# Designing a minibinder against an Imm41 family immunity protein

The target is an Imm41 family immunity protein from Moraxellaceae.

Target sequence: MVDIEYNECNEIFFGIDSFNYFLEEENLWNVEKYWKLEYFLIKLCANLEDEQVLHRELVANLYYLSFSINNLINSHKDTSDFYEIKNFNEDEADYCRDRLNYIMRILWGRIPFNSHDYMITSNPLIQKELNLSK

Starting binder sequence: MNFEEIKRLLEEAKTKDKEEFKEIVNRANELVLEGIYEEEEIDVKEMFEIDRAIFRAQEDFLRR

Predicted complex (target, then binder):
């Protein structure tokens, strides 16, 4: 059971070791950190499954997280924009973006949380957890 | 949250070119963030409706 604190979410989403920090501050695509971010979001989906209201700080962080990732990917693809992402793989980024958008739909209640959903179980950290192997 | 204004912006975006569409979607996202901070707790259903509206607008644009 994950005990969710608003400050803990902010550190995971935007802290110095986070996917977003590397993307925004170091202009670096790090897919391993993406999987860690997604893993946390999946756990958050489970913890929030029956919640009808969320604190504004959590909602703002979740919304900004999704919005900023999409914007930075779009900025990289826009040849009139000077923003460039190092180690960028377009197919990988598109796949991760599609997965992120799917997870966000679960968070907003558009799609019910289902722990057996392939989109959830295919996360590498969830896979490791389900195999109970080290 | 100013959900009706956001929906009107997304409807307006239907007739815009690519750059104008991107600008309107960014403006809509800014309005969402502003609206989130107007209250202490946010109804998940409001975020669901907003997410649905933005997703649909982007999907419709790609099919044009």
């Amino acid at each position: 059971m994950v005990d969710i604190e608003y400050n803990e979410c902010n550190e995971i989403f935007f802290g110095i070791d986070s996917f977003n920090y590397f993307l925004e501050e170091e202009n670096l695509w790090n897919v391993e950190k993406y999987w860690k971010l997604e893993y946390f979001l999946i756990k958050l989906c489970a913890n929030l499954e029956d919640e009808q209201v969320l604190h504004r700080e959590l909602v703002a962080n979740l919304y900004y997280l999704s919005f900023s990732i999409n914007n930075l990917i779009n900025s990289h693809k826009d040849t009139s924009d000077f923003y460039e992402i190092k180690n960028f793989n377009e197919d990988e980024a598109d796949y991760c973006r599609d997965r992120l958008n799917y997870i966000m739909r679960i968070l907003w209640g558009r799609i019910p949380f289902n722990s057996h959903d392939y989109m959830i179980t295919s996360n590498p950290l969830i896979q490791k957890e389900l195999n109970l192997s080290k | 949250m100013n959900f009706e204004e956001i929906k009107r912006l997304l409807e307006e975006a239907k007739t815009k070119d690519k750059e104008e569409f991107k600008e309107i979607v960014n403006r809509a996202n800014e309005l969402v963030l502003e609206g989130i901070y107007e209250e202490e707790e946010i109804d998940v259903k409001e975020m669901f409706e907003i997410d649905r509206a933005i997703f649909r607008a982007q999907e419709d644009f790609l099919r044009r």

All structures and binding effects described here are model predictions, and none is an experimental finding.

## Trial 1

We begin with tyrosine in place of Ile42 in the binder's short strand. The isoleucine pairs backbone to backbone with target Leu54 and rests against target Arg56 and Val59.

When the variant is examined for binding, the prediction is a loss relative to the starting design, which we keep. Tyrosine retains these contacts, but binder Met47 leaves target Tyr63, and binder Asp51 loses its salt bridge to target Arg110. The larger ring may shift the neighboring helix.

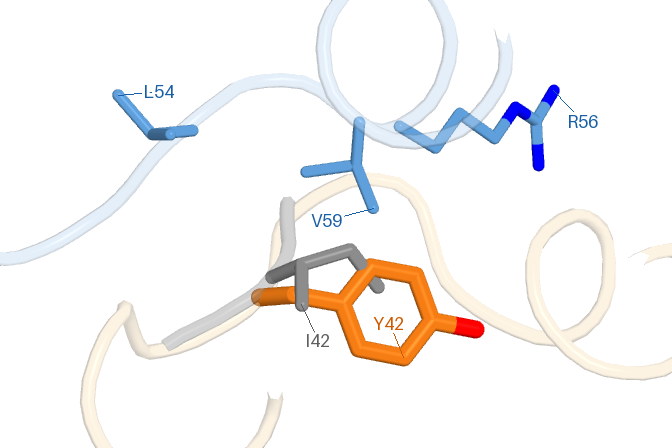
Tyrosine (orange) replaces binder Ile42 (gray) beside target Leu54, Arg56 and Val59 (blue). Only one of the repeated predictions is pictured each time, with dashes for its possible hydrogen bonds; the text counts only contacts that most of the models share.

## Trial 2

The binder's third helix receives lysine in place of Val44 and glutamine in place of Arg52. The valine touches target Gln52, Leu54 and Trp108, and the arginine lies against target Arg110.

Grafting the pair onto the starting design improves its predicted grip, and both substitutions are carried forward. Lys44 stays on target Leu54 and Trp108 and adds hydrogen bonds to the backbone of target Leu48 and Glu51. Binder Gln52 makes little contact. The new bonds could help, as could removing a positive charge near target Arg110, but we cannot separate the two.

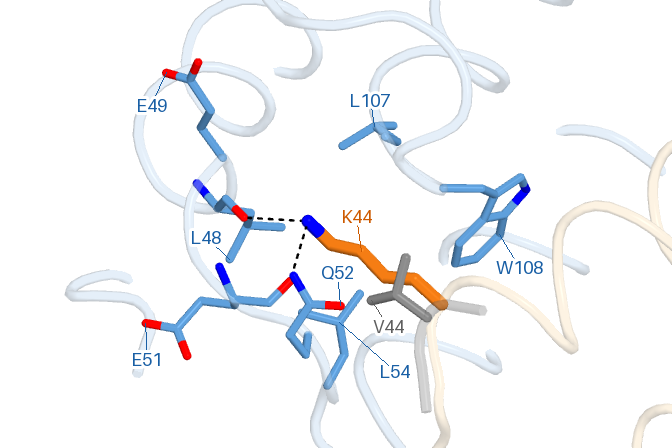
Lysine replaces binder Val44 near target Leu48, Glu51, Gln52, Leu54 and Trp108.

## Trial 3

Next comes tryptophan in place of Asp51, also in the third helix. The aspartate touches and hydrogen-bonds to target Trp108.

Put simply, the binder is predicted to stick more tightly, and this becomes the best design so far. Trp51 contacts target Tyr63, Asn101, Met104, Arg105 and Trp108 and hydrogen-bonds to target Ser66. Its broad indole ring probably fills a space that aspartate leaves open, while still offering a polar group.

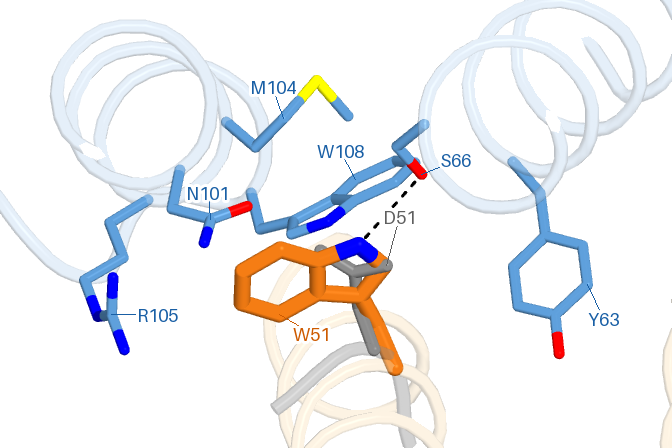
Tryptophan replaces binder Asp51 among target Tyr63, Ser66, Asn101, Met104, Arg105 and Trp108.

## Trial 4

Here the binder has tyrosine in place of Lys22 and histidine in place of Trp51. The lysine, in the second helix, forms a salt bridge with target Asp81, and the tryptophan occupies the site just described.

Relative to the best design so far, predicted binding deteriorates, so neither is kept. Tyr22 only grazes the target. His51 still reaches target Asn101, Met104 and Trp108, but not Tyr63, Ser66 or Arg105. The missing charge pair and the smaller ring may both contribute.

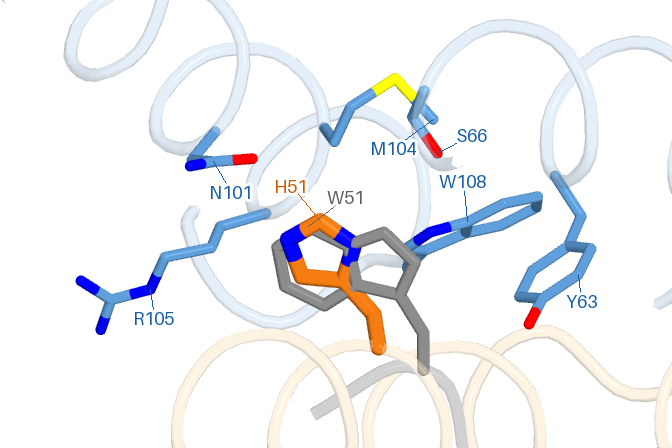
Histidine replaces binder Trp51, shown with target Tyr63, Ser66, Met104, Arg105 and Trp108.

## Trial 5

This binder carries alanine in place of Asn29, arginine in place of Tyr37, aspartate in place of Trp51 and phenylalanine in place of Leu62. On the target, Asn29 hydrogen-bonds to Tyr63, Tyr37 lies along Arg56, Glu57 and Ala60, Trp51 sits beside Trp108, and Leu62 brushes Asn74.

Against the best design so far, the variant loses heavily on predicted affinity and is dropped. Phe62 settles on target Asn74, but Ala29 loses the hydrogen bond, Arg37 scarcely meets the target, and Asp51 keeps only target Tyr63 and Trp108. These losses plausibly add up.

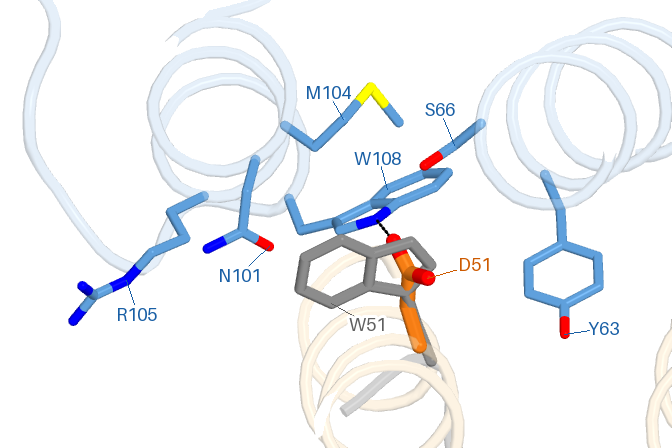
Aspartate replaces binder Trp51 near target Tyr63, Ser66, Met104 and Trp108.

## Trial 6

Now we take phenylalanine in place of Met47 with aspartate in place of Trp51. The binder's methionine nestles against target Val59, Tyr63 and Trp108, next to the tryptophan's site.

The predicted result for binding is a large loss, and the best design so far stands. Phe47 keeps the methionine's partners, whereas Asp51 contacts only target Trp108. Trial 3 suggests that removing the indole explains part of the loss, and a rigid ring at 47 may add to it.

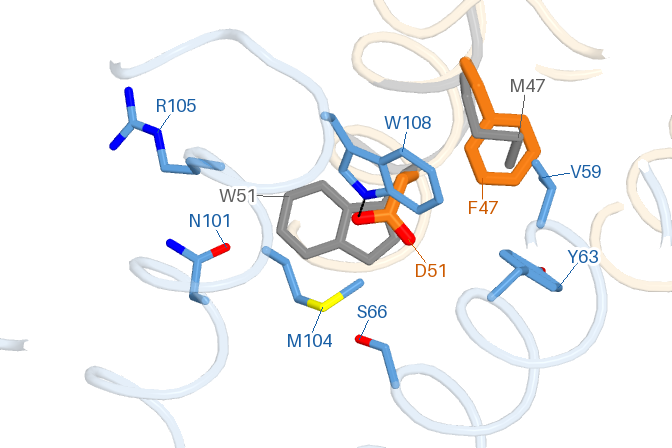
Aspartate replaces binder Trp51 and phenylalanine replaces Met47, near target Val59, Tyr63 and Trp108.

## Trial 7

The binder receives isoleucine in place of Asn29, serine in place of Asp43, phenylalanine in place of Met47 and leucine in place of Ile54. Asn29 and Met47 both contact target Tyr63, which Ile54 grazes. Asp43 lightly touches target Gln52 and Val53.

Grafting these onto the best design so far greatly loosens its predicted grip, so none is retained. Ile29 leaves target Phe67, Leu54 of the binder settles on target Tyr63 and Phe67, and binder Trp51 loses Tyr63. Ser43 and Phe47 keep their predecessors' partners. Crowding around target Tyr63 is one possible explanation.

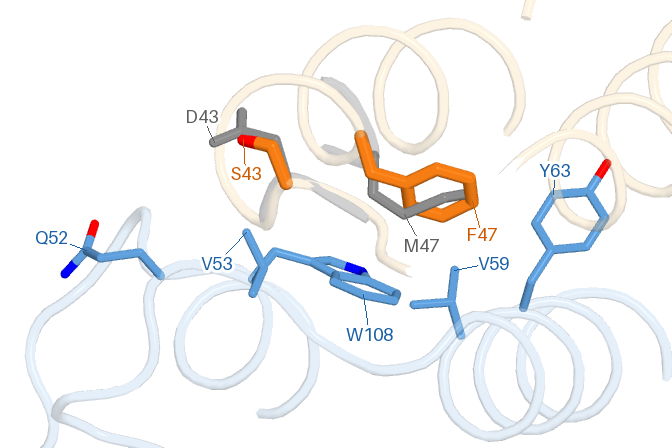
Phenylalanine replaces binder Met47 and serine replaces Asp43, with target Gln52, Val53, Val59, Tyr63 and Trp108.

## Trial 8

Consider valine in place of Ile36 and tyrosine in place of Leu62. The binder's isoleucine, in the second helix, meets target Arg56, Val59 and Ala60, while its leucine skims target Asn74.

In short, the variant is predicted to stick about as well as before, and we leave the design unchanged. Val36 reaches the same partners, so a slightly smaller hydrophobic group seems sufficient. Tyr62 lies against target Asn74 with no evident benefit.

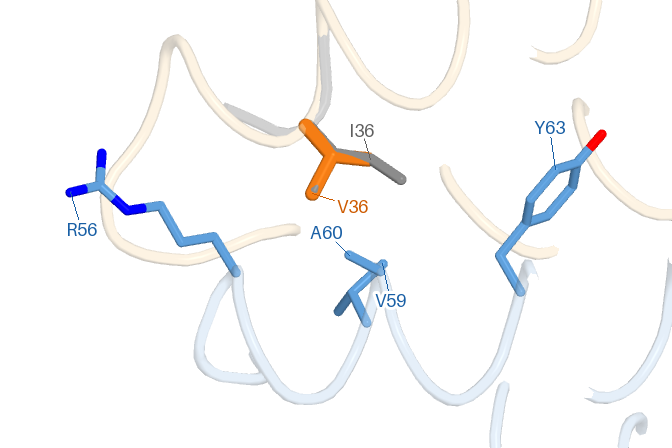
Valine replaces binder Ile36 beside target Arg56, Val59, Ala60 and Tyr63.

## Trial 9

The substitutions are histidine in place of Asn29 and aspartate in place of Trp51. The binder's asparagine contacts target Tyr63 and Phe67, and its tryptophan stretches from target Tyr63 to Trp108.

Predicted binding deteriorates relative to the best design so far, which we keep. His29 preserves the hydrogen bond to target Tyr63 and also touches target Tyr64, but Asp51 retains only target Trp108. Given trial 3, the missing indole is the likelier cause.

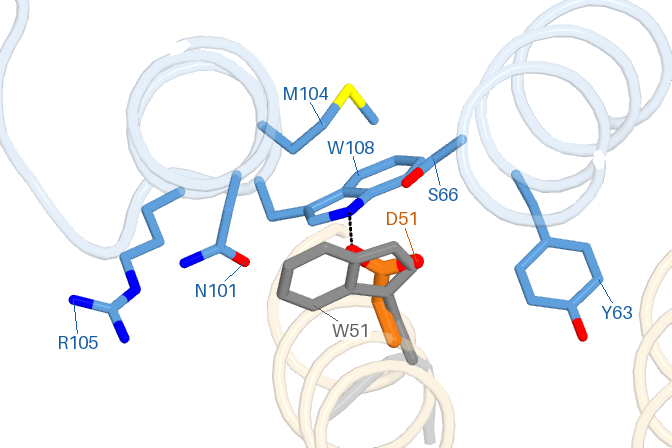
Aspartate replaces binder Trp51, with target Ser66, Asn101, Met104, Arg105 and Trp108.

## Trial 10

This variant has isoleucine in place of Val32 and alanine in place of Lys44. The binder's valine rests on target Tyr63, and its lysine bonds to the backbone of target Leu48 and Glu51.

Against the best design so far, it roughly ties on predicted affinity and is not adopted. Ile32 stays on target Tyr63. Ala44 loses the lysine's side-chain bonds but keeps target Leu54 and Trp108 and the backbone pairing with target Gln52. The lost bonds therefore seem dispensable, unless Ile32 compensates.

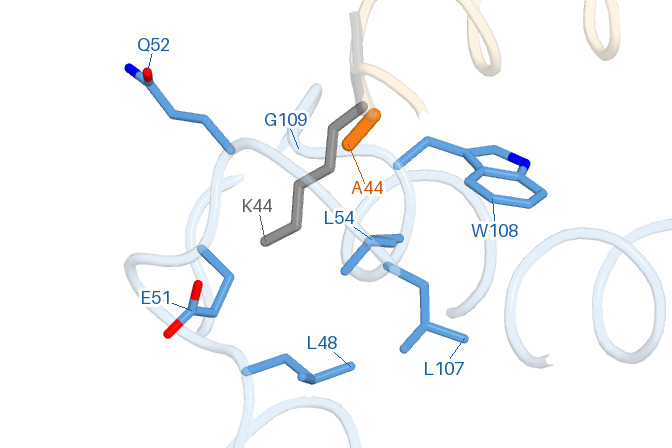
Alanine replaces binder Lys44 near target Leu48, Glu51, Gln52, Leu54 and Trp108.

## Trial 11

We try arginine in place of Lys7, glutamine in place of Asn29, methionine in place of Glu40 and serine in place of Asp43. Binder Lys7 has no stable target contact, and Asn29 hydrogen-bonds to target Tyr63. Glu40, in a loop, pairs with the backbone of target Arg56, and Asp43 brushes target Gln52 and Val53.

The computed result for binding is a gain over the best design so far, and all four are carried forward. Met40 keeps the backbone bond and adds packing against target Arg56, while Gln29 preserves the bond to target Tyr63. Arg7 and Ser43 contribute little direct contact. Binder Trp51 and Ile54 now reach target Phe67. The added packing may help, but no single substitution can be credited.

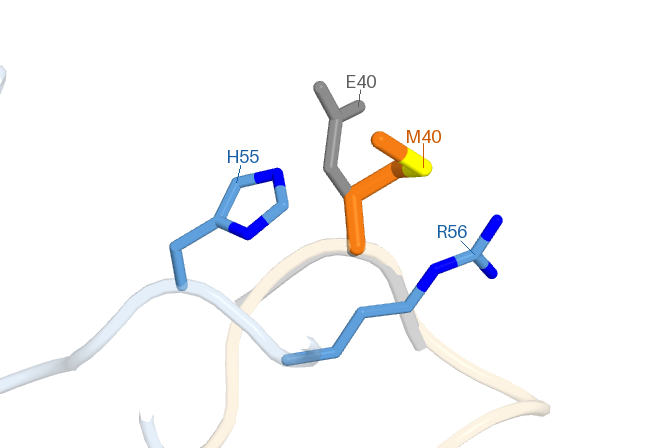
Methionine replaces binder Glu40 beside target His55 and Arg56.

## Trial 12

Next are threonine in place of Ile42 and glutamate in place of Ile54. Binder Ile42 leans on target Arg56 and Val59, and binder Ile54 on target Phe67.

Introducing the pair is predicted to loosen the grip sharply, so we discard it. Thr42 keeps its backbone pairing but loses target Arg56. Glu54 stays on target Phe67 and hydrogen-bonds to target Tyr63, while binder Gln29 loses its own bond to that tyrosine. Polar groups probably suit these largely nonpolar patches poorly.

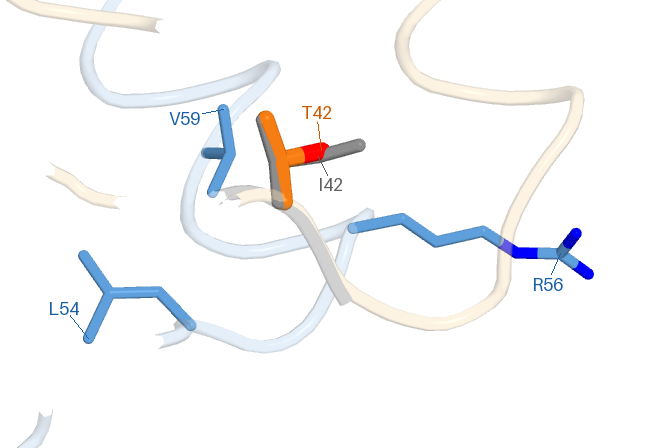
Threonine replaces binder Ile42 near target Leu54, Arg56 and Val59.

## Trial 13

The binder takes glutamate in place of Lys44 and valine in place of Met47. The lysine contacts target Leu48, Glu51, Gln52, Leu54 and Trp108, and the methionine meets target Val59, Tyr63 and Trp108.

Put simply, the variant is predicted to stick far less tightly, and it is set aside. Glu44 keeps only target Leu54 and Trp108, losing even the backbone pairing that alanine preserved. Its charge may be unwelcome near target Glu51 and the backbone carbonyls. Val47 keeps the methionine's partners but may fill the space less well.

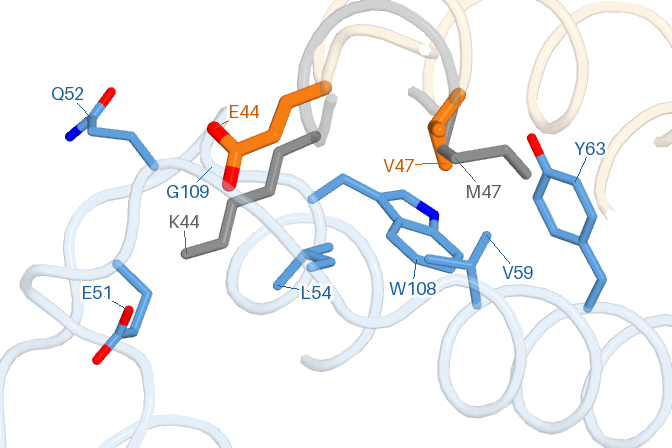
Glutamate replaces binder Lys44 and valine replaces Met47, near target Glu51, Gln52, Leu54, Val59, Tyr63 and Trp108.

## Trial 14

Here we put glutamate in place of Phe55, in the binder's third helix. The ring lies against target Phe67, Asn70 and Asn101.

Relative to the best design so far, predicted binding deteriorates greatly, and phenylalanine stays. Glu55 gains a hydrogen bond to target Asn101 and a salt bridge to target Arg105, yet it leaves target Phe67, as do binder Trp51 and Ile54. The polar bonds apparently cannot repay the loss of this aromatic cluster.

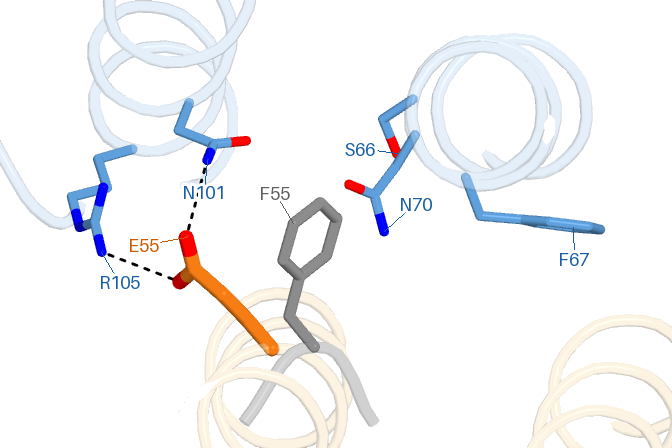
Glutamate replaces binder Phe55 among target Phe67, Asn70, Asn101 and Arg105.

## Trial 15

This binder has threonine in place of Ser43, tyrosine in place of Lys45, leucine in place of Ile50 and methionine in place of Phe55. The first three original residues only skim the target, at Gln52 and Val53, Trp108, and Tyr63 respectively. Phe55 rests on target Phe67, Asn70 and Asn101.

Against the best design so far, the variant loses by a wide margin on predicted affinity and is dropped. Thr43, Tyr45 and Leu50 make only slight contact, and Met55 keeps just target Asn70. Read with trial 14, this suggests that position 55 needs a ring, although the other substitutions may contribute.

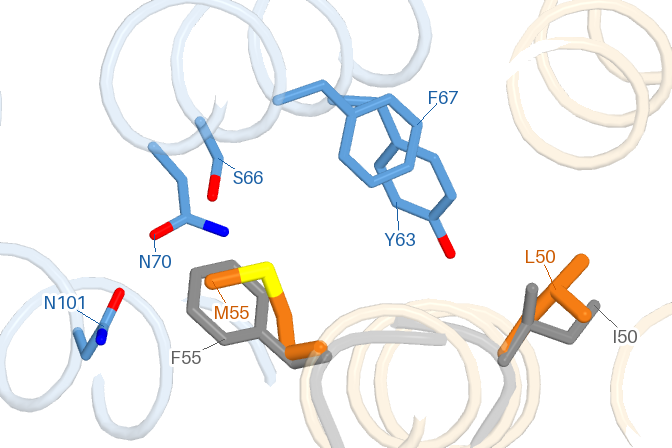
Methionine replaces binder Phe55 and leucine replaces Ile50, near target Tyr63, Phe67, Asn70 and Asn101.

## Trial 16

We put glutamine in place of Met40 and methionine in place of Trp51. Binder Met40 lies along target Arg56, while Trp51 contacts target Ser66, Phe67, Asn101, Met104, Arg105 and Trp108.

The prediction for binding is a large loss relative to the best design so far, and neither substitution is kept. Gln40 retains only the backbone bond. Met51 touches target Tyr63, Phe67 and Trp108 but gives up the tryptophan's other partners. A flexible hydrophobic chain probably cannot cover the indole's site, though Gln40 may share responsibility.

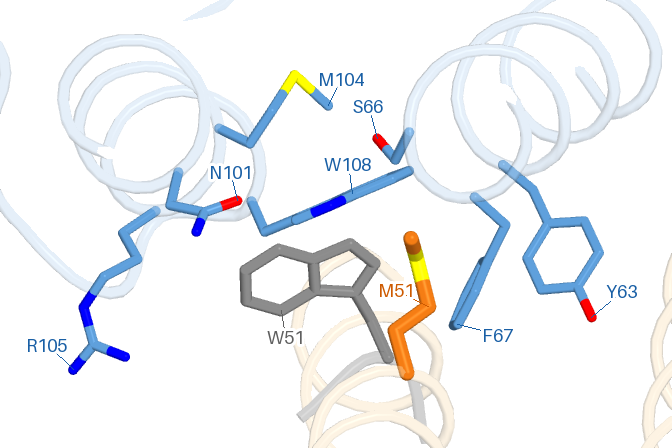
Methionine replaces binder Trp51 among target Tyr63, Ser66, Phe67, Met104 and Trp108.

## What the target wants from a binder

The best design overall comes from trial 11 and includes the substitutions of trials 2 and 3. It is predicted to bind far better than the starting design, with a confidently modelled interface.

Final binder sequence: MNFEEIRRLLEEAKTKDKEEFKEIVNRAQELVLEGIYEEMEISKKEMFEIWQAIFRAQEDFLRR

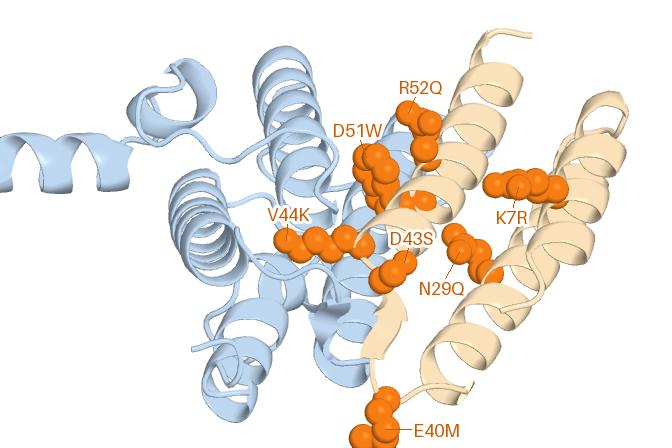
The final complex shows the target in pale blue, the binder in pale orange and the side chains that differ from the start as orange spheres.

The predictions favor an aromatic center: tryptophan at binder position 51, beside target Ser66, Met104 and Trp108, and phenylalanine at 55, against target Phe67. Both are supported by single substitutions. Around them, the favored design keeps medium-sized hydrophobic side chains at binder positions 36, 42, 47 and 54, covering target Val59, Ala60, Tyr63 and Phe67, although the evidence at 36, 47 and 54 comes only from combined changes.

At the edges, binder positions 40, 42 and 44 pair with the backbone of target Arg56, Leu54 and Gln52. Binder Tyr37 and Met40 lie along target Arg56, Gln29 donates or accepts a hydrogen bond with target Tyr63, and Lys18 and Lys22 face the acidic target loop bearing Asp78 and Asp81. Binder positions 32 and 62 appear more forgiving, and 44 seems to accept lysine or alanine.

The predictions disfavor smaller side chains at binder position 51, tyrosine at 42 and glutamate at 55. Less certainly, they disfavor acids at 44 and 54 and replacing Met47 with phenylalanine or valine. On this target, a new hydrogen bond or salt bridge is not expected to make up for lost aromatic packing.